Mutating a minibinder against the DjlA N-terminal domain

The target is a protein from Pseudomonadota that contains an N-terminal domain of the co-chaperone DjlA type.

Target sequence: MLNELNNFLSSIIAPAETESRKEHTLQVATAVLLIEVMRSDADEAVQEQAAIMEILKQRFCLTDAEVVQLTERGRRTASAANDFHQFTSLINRELKVSEKVRIIEYMWQVAYADGKISAHENHLMRKIADLLYISHGDYIAAKMRAKPAELK

The binder is a 69-residue minibinder that meets it with two helices.

Starting design: SDELEELFEQLFSIIRRFLRYLQQLFQLLESGKASKEEIEAVIKSLKELSGHIPKTIGKIIEQIIKEAQ

In silico complex, binder last:
Amino acid sequence: MLNELNNFLSSIIAPAETESRKEHTLQVATAVLLIEVMRSDADEAVQEQAAIMEILKQRFCLTDAEVVQLTERGRRTASAANDFHQFTSLINRELKVSEKVRIIEYMWQVAYADGKISAHENHLMRKIADLLYISHGDYIAAKMRAKPAELK
Amino acid sequence: SDELEELFEQLFSIIRRFLRYLQQLFQLLESGKASKEEIEAVIKSLKELSGHIPKTIGKIIEQIIKEAQ
Repeated sequence: MLNELNNFLSSIIAPAETESRKEHTLQVATAVLLIEVMRSDADEAVQEQAAIMEILKQRFCLTDAEVVQLTERGRRTASAANDFHQFTSLINRELKVSEKVRIIEYMWQVAYADGKISAHENHLMRKIADLLYISHGDYIAAKMRAKPAELK
Repeated sequence: SDELEELFEQLFSIIRRFLRYLQQLFQLLESGKASKEEIEAVIKSLKELSGHIPKTIGKIIEQIIKEAQ
């Protein structure tokens, strides 16, 4: 019984293995970019960490265990990386423009989580947006959508 | 639409992972050596993913209605 169920499940799951690997790589790249926004501020506040985990959990429909593992993987990956090109290149290859603009919006949500945006955060956001080929109009629009209602 | 494609991709991802956790549960039960904690962790993951399924289907239906207008 269980062995027959395992064989049946494998027949359904196996065709999706390439999609699963692409999805995981995209999750890590997205997590790295969000973590870099948090690390660009001298105060890595609990609010920014909570925002990152909630964004990732909702964007990728993750379990609590999955988002913890992804965030830890993202931190290790960000610490090991020399620059952002490997992550932005992956995102450019795998995502449509609307999805890339959504990532910029998420990065702004993290930046806003603990207050006003620093000059360093603004420079980071522009650098990443340039690497993702985000138009100035889309960049400003994503920033405005992410801005908390009380700051508008 | 890009929005519907993204939502369907999310739904397929949830279902794929649900089936993978279900397969993991069957493997743990078949082994006879899995701890109670291991089994409970997999069951917890299954329950969390099952909660995403109706939410994502709801979003798909809402998006279809929006695009039909």

The site includes a helical stretch of the target bearing hydrophobic Leu2, Leu5, Leu9 and Ile13, a loop from Cys61 to Thr63 followed by acidic Asp64 and Glu66, and a charged patch around Lys96 and Glu99. The binder's first helix runs across these regions, while its second lies against the loop and Asp64. Every structure here, and every gain, loss or tie, is a computational estimate rather than a measurement. Each round mutates the reference, meaning the best design so far, which at first is the starting design.

Round 1 makes R20M in the first helix, and predicted binding is about the same. The binder's Arg20 packs on the target's Ile13 and forms a salt bridge with Glu17, whereas methionine keeps only the packing. Binder Asp2 also loses its salt bridge to target Lys96. Neither charge pair seems essential, and the reference stands.

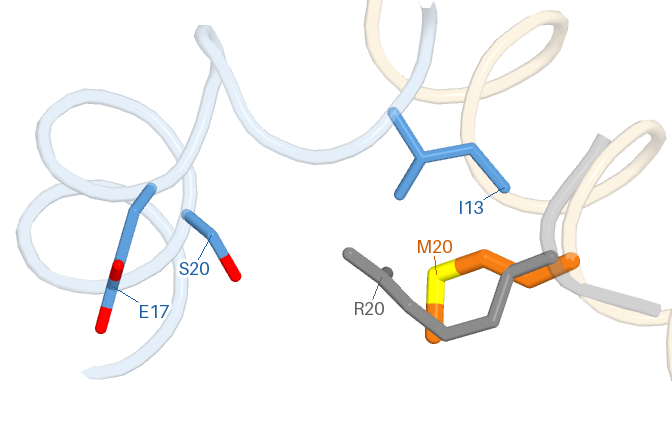
R20M, with the old side chain in gray, the new one in orange and the target's Ile13, Glu17 and Ser20 in blue. Each close-up shows one of several predicted models, with close polar atoms joined by dashes; a bond that most other predictions lack is treated as absent in the text.

Round 2 introduces H52I in the second helix, and the design ranks better. Histidine rests against the target's Cys61 and hydrogen-bonds to the backbone of Leu62. Isoleucine gives up that bond but stays on Cys61, which suggests that a nonpolar neighbor suits the cysteine better. This design becomes the reference.

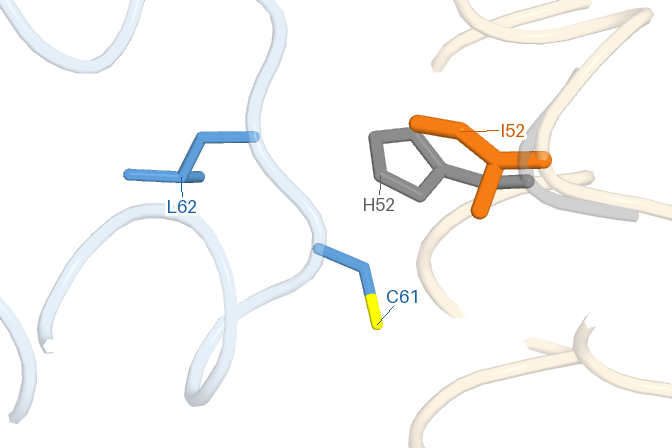
H52I beside the target's Cys61 and Leu62.

Round 3 combines Q23E with E48L, and the pair is far less likely to bind, by the model. In the reference, binder Gln23 hydrogen-bonds to target Asn6 and Ser10 and lies on Leu9 and Ile13, while binder Glu48 bonds to the backbone of Asp64. Glutamate lacks glutamine's hydrogen-bond donor, and leucine has no polar group. The variant cannot be placed reliably, however, and either mutation could be responsible. Both are discarded.

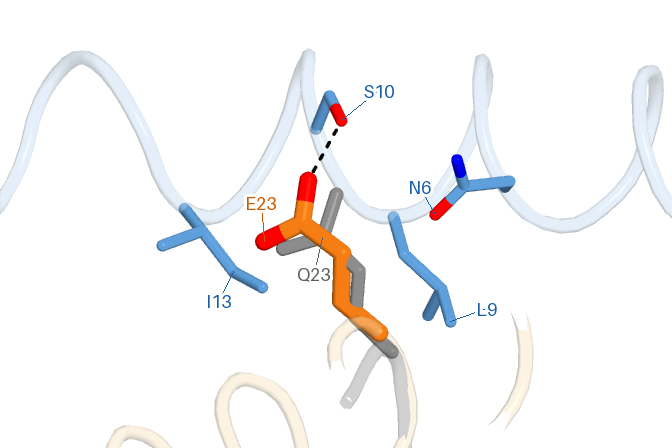
Q23E with the target's Asn6, Leu9, Ser10 and Ile13.

In round 4, E48Q leaves the ranking essentially unchanged. Glutamine keeps the glutamate's packing on target Thr63 and Asp64 and its backbone bond, and replaces a clash of like charges with a hydrogen bond to Asp64. Elsewhere, binder Arg20 pairs with Glu17, but Asp2, Gln10 and Lys44 lose polar contacts with target Ser98, Arg59 and Asp64, respectively. These shifts may cancel out, and the mutation is not kept.

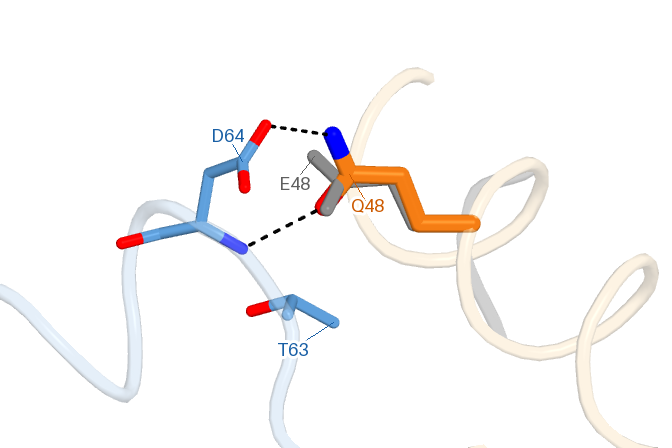
E48Q next to the target's Thr63 and Asp64.

With S45N in round 5, the binder is predicted to bind more tightly. Serine at this second-helix position only grazes the target's Thr63. The longer asparagine both packs against the threonine and hydrogen-bonds to it, so the gain plausibly comes from extra reach with a polar tip. Asn45 joins Ile52 in the new reference.

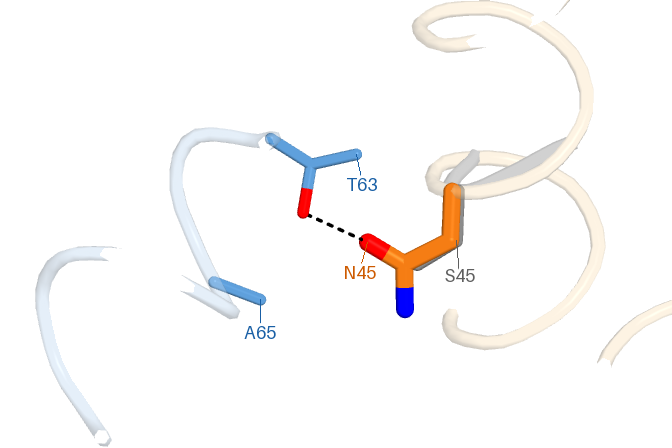
S45N near the target's Thr63 and Ala65.

Round 6 pairs L19W with L49Y, and predicted binding is much weaker. The binder's Leu19 sits on target Ile13 and its Leu49 on Thr63, but the variant has no dependable docked structure from which to read new contacts. Large aromatic rings may crowd spaces that fit leucine, though the two effects cannot be separated. Both leucines stay.

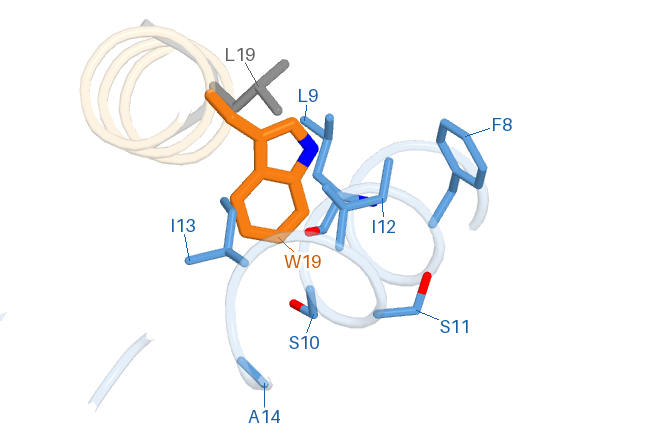
L19W laid onto the earlier design's pose, with target residues Phe8 through Ala14.

Round 7 tries E30Q, which ranks level with the reference. Glutamate, late in the binder's first helix, merely brushes the target's Leu2 and Asn3, while neutral glutamine settles against Leu2. This contact at the edge of the site seems to add little, and it is not carried forward.

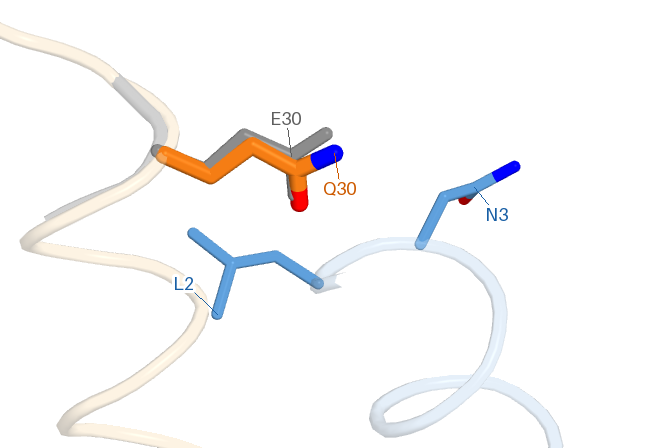
E30Q by the target's Leu2 and Asn3.

R20P and E48K arrive together in round 8, and the design ranks far worse. In the reference, binder Arg20 touches target Ile13 and hydrogen-bonds to Ser20, and binder Glu48 lies on Thr63 and Asp64. The model finds no convincing arrangement for the variant. Lysine might be expected to suit acidic Asp64, while proline tends to break a helix, so proline is a natural suspect. Neither is tested alone, and both are dropped.

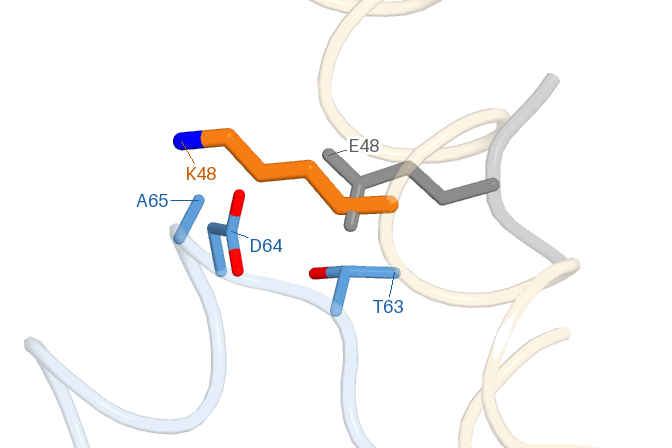
E48K laid onto the earlier design's pose, with the target's Thr63, Asp64 and Ala65.

Round 9 applies E48Q to the reference that now carries Asn45, and predicted binding holds steady. Glutamine again trades charge repulsion for a hydrogen bond to the target's Asp64, and the binder's Lys44 again loses its salt bridge to that aspartate. One interaction may simply be replacing another, and Glu48 remains.

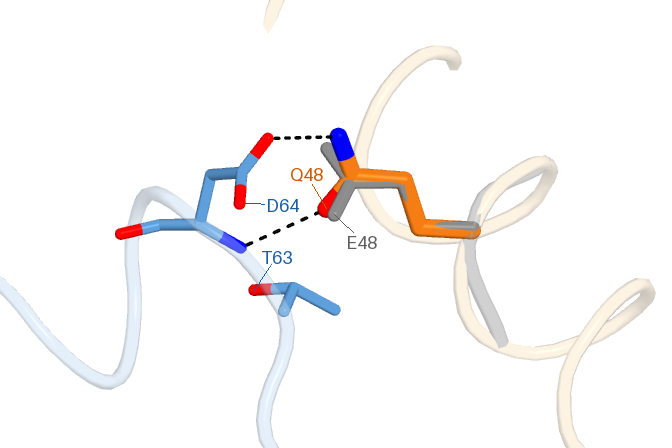
E48Q with the target's Thr63 and Asp64.

Round 10 makes R17K and L49Q, and this design is predicted to bind far more weakly. Binder Arg17 hydrogen-bonds to the backbone of target Phe60 and Cys61 and forms a salt bridge with Glu66, while binder Leu49 rests on Thr63. Lysine keeps the charge with a smaller head group, and glutamine turns a nonpolar side chain polar. The variant's placement is too uncertain to show which matters, and neither is kept.

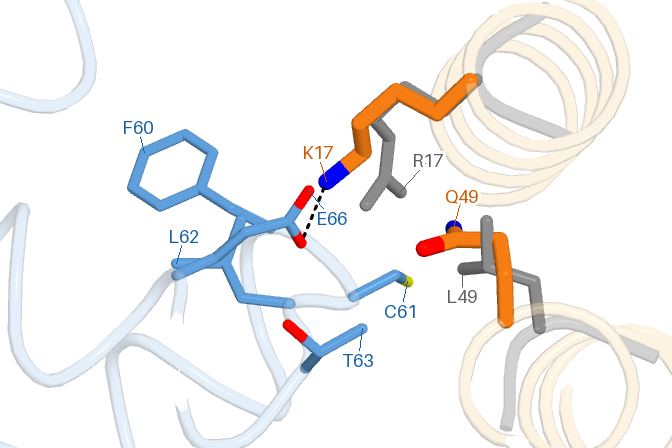
R17K and L49Q with the target's Phe60, Cys61, Leu62, Thr63 and Glu66.

In round 11, Q23K makes no real difference to the ranking. Lysine loses the glutamine's contacts with target Asn6 but still lies across Leu9 and Ile13 and hydrogen-bonds to Ser10, while binder Glu30 gains contact with Leu2. A long side chain ending in a hydrogen-bond donor may be all this position needs. The reference keeps Gln23.

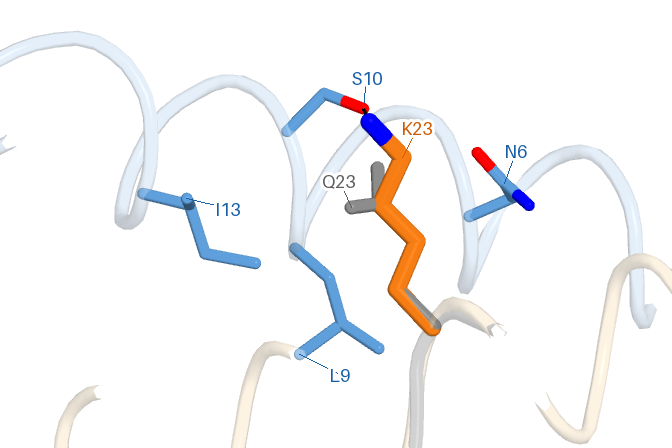
Q23K among the target's Asn6, Leu9, Ser10 and Ile13.

Round 12 tests K44M, and the design is about as likely to bind as before, by the model. The binder's Lys44 forms a salt bridge with target Asp64, whereas methionine makes no lasting contact with the target. The bridge therefore appears dispensable, as exposed charge pairs often are, but with no gain the reference is unchanged.

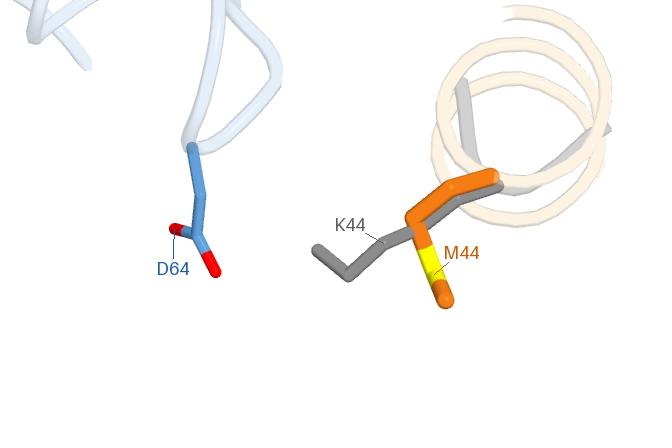
K44M near the target's Asp64.

Round 13 makes R17K alone, and predicted binding is far weaker. Lysine preserves the packing and salt bridge with target Glu66 and the hydrogen bond to the Cys61 backbone, but loses the bond to the Phe60 backbone. Arginine's broad guanidinium group can engage several acceptors at once, and that ability seems to matter beyond its charge. This mutation could by itself explain round 10, leaving the effect of L49Q unknown. Arg17 stays.

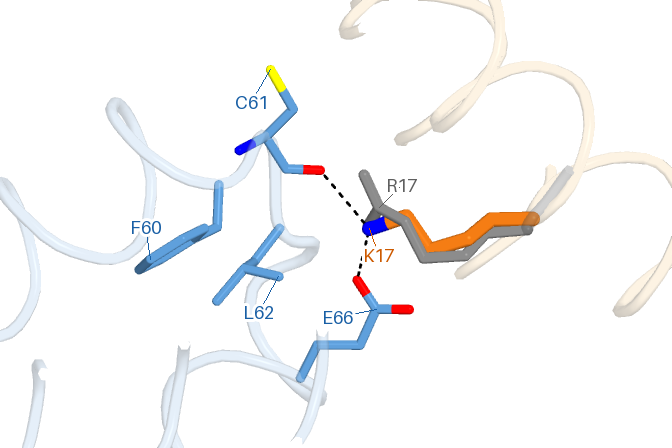
R17K with the target's Phe60, Cys61, Leu62 and Glu66.

Round 14 brings I14F and L19F into the first helix, and the result ranks much worse. Binder Phe14 still touches target Cys61, as isoleucine does, but Phe19 leaves Ile13 for Leu9 and Ile12. Binder Gln27 and Glu30 gain contacts with Asn6 and Leu2, while at the helix's other end Asp2 and Glu5 lose Lys96, and Asp2 also loses Ser98. The added bulk may shift the whole helix, though neither ring can be singled out. Both are set aside.

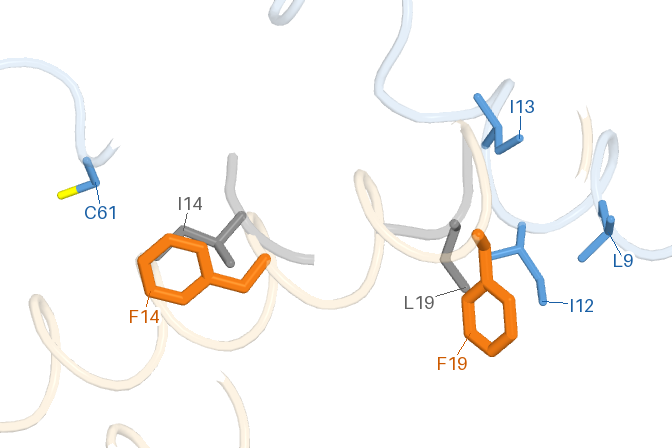
L19F and I14F with the target's Leu9, Ile12, Ile13 and Cys61.

R20T and E30Y, in round 15, leave predicted binding roughly where it is. Threonine hardly reaches target Ile13 and lacks the arginine's bond to Ser20. Tyrosine packs on Leu2, which glutamate only skims, and binder Gln27 gains a hydrogen bond to Asn6. A loss could be offsetting a gain, but rounds 1 and 7 suggest that both positions are tolerant. The reference stands.

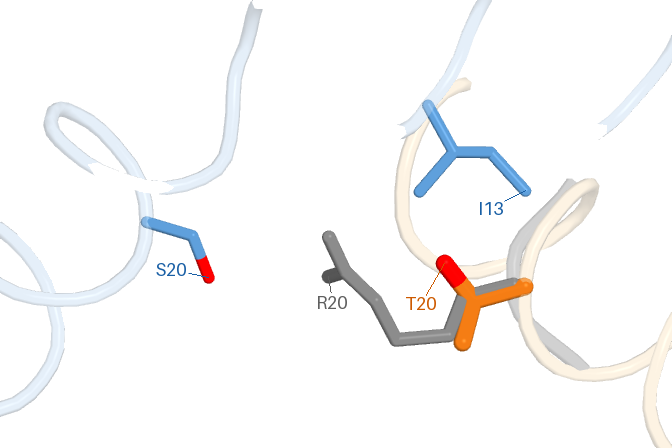
R20T near the target's Ile13 and Ser20.

Round 16 combines E6L with S50A, and the design is more likely to bind, by the model. Binder Glu6 forms a salt bridge with target Arg59 but also sits near the negative Glu99. Leucine scarcely touches either, so it removes attraction and repulsion together. Position 50 has no stable target contact as serine or alanine, although alanine generally favors helices. Relieved repulsion or a steadier helix could explain the gain, and both mutations enter the reference.

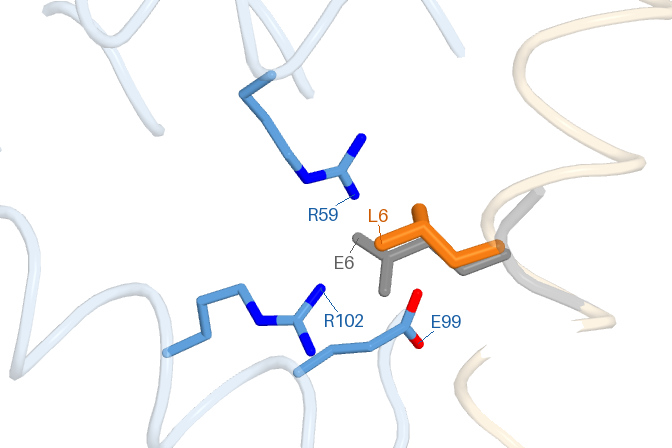
E6L with the target's Arg59, Glu99 and Arg102.

Round 17 makes R20V, and the ranking barely moves. Valine retains the arginine's packing on target Ile13 without the salt bridge to Glu17, while binder Arg16 picks up packing and a hydrogen bond with Ser20. As with methionine, the charge at position 20 seems optional. The mutation is not adopted.

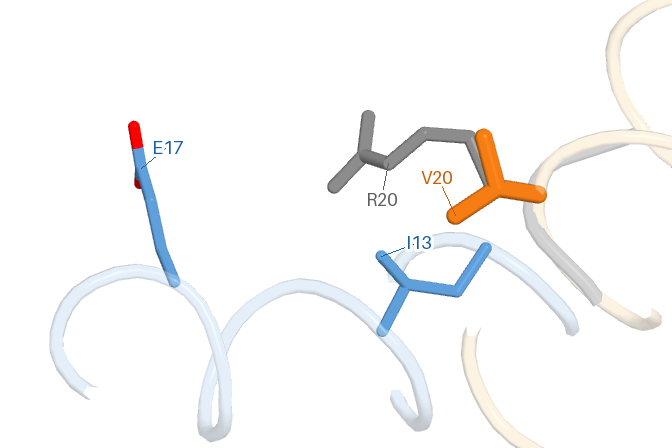
R20V beside the target's Ile13 and Glu17.

In round 18, F26V gives predicted binding similar to that of the reference. The binder's phenylalanine covers target Leu2, Leu5 and Leu9, while the smaller valine keeps the first two and touches Asn6 in place of Leu9. Binder Gln27 gains a hydrogen bond to Asn6, and Glu30 gains one to the Asn3 backbone, perhaps making up for the lost ring. Phe26 remains.

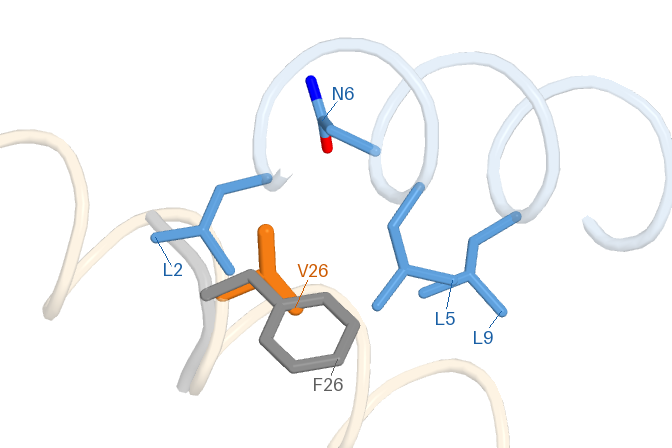
F26V with the target's Leu2, Leu5, Asn6 and Leu9.

The best design overall is the reference from round 16, carrying H52I, S45N, E6L and S50A. It ranks far better than the starting design, and its interface is predicted with confidence.

Final design: SDELELLFEQLFSIIRRFLRYLQQLFQLLESGKASKEEIEAVIKNLKELAGIIPKTIGKIIEQIIKEAQ

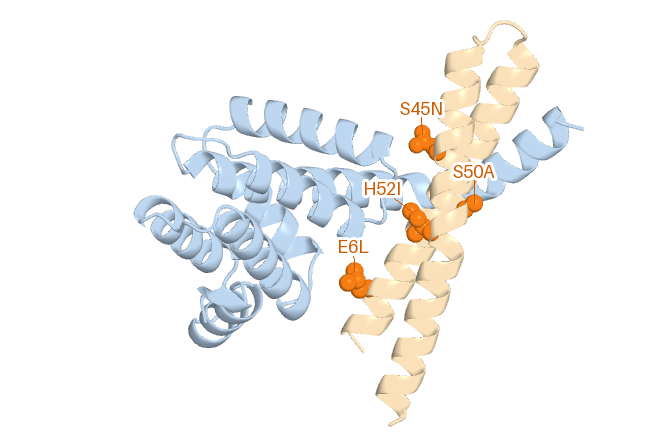
The final complex, with the target in pale blue, the binder in pale orange and the side chains that differ from the start as orange spheres.

Against this target, the predictions favor a binder that holds the region from Phe60 to Glu66 with both helices. The clearest requirement is arginine at binder position 17, bonding to the backbone of target Phe60 and Cys61 and pairing with Glu66, where lysine is a poor substitute. The second helix does better with nonpolar isoleucine at 52 against Cys61 and polar asparagine at 45 against Thr63. Leucine at 6 and alanine at 50 are favored as a pair.

Along the target's hydrophobic stretch, the favored design has the binder's Leu19 on Ile13, Leu22 on Leu9, a nonpolar residue at 26, and a long hydrogen-bond donor at 23 reaching Ser10. Binder positions 20, 30 and 44 tolerate substitution, and 48 accepts glutamate or glutamine. The predictions argue against aromatic bulk at 14, 19 and 49, glutamine at 49, proline at 20, glutamate at 23, and leucine or lysine at 48, although each of these warnings rests only on paired mutations.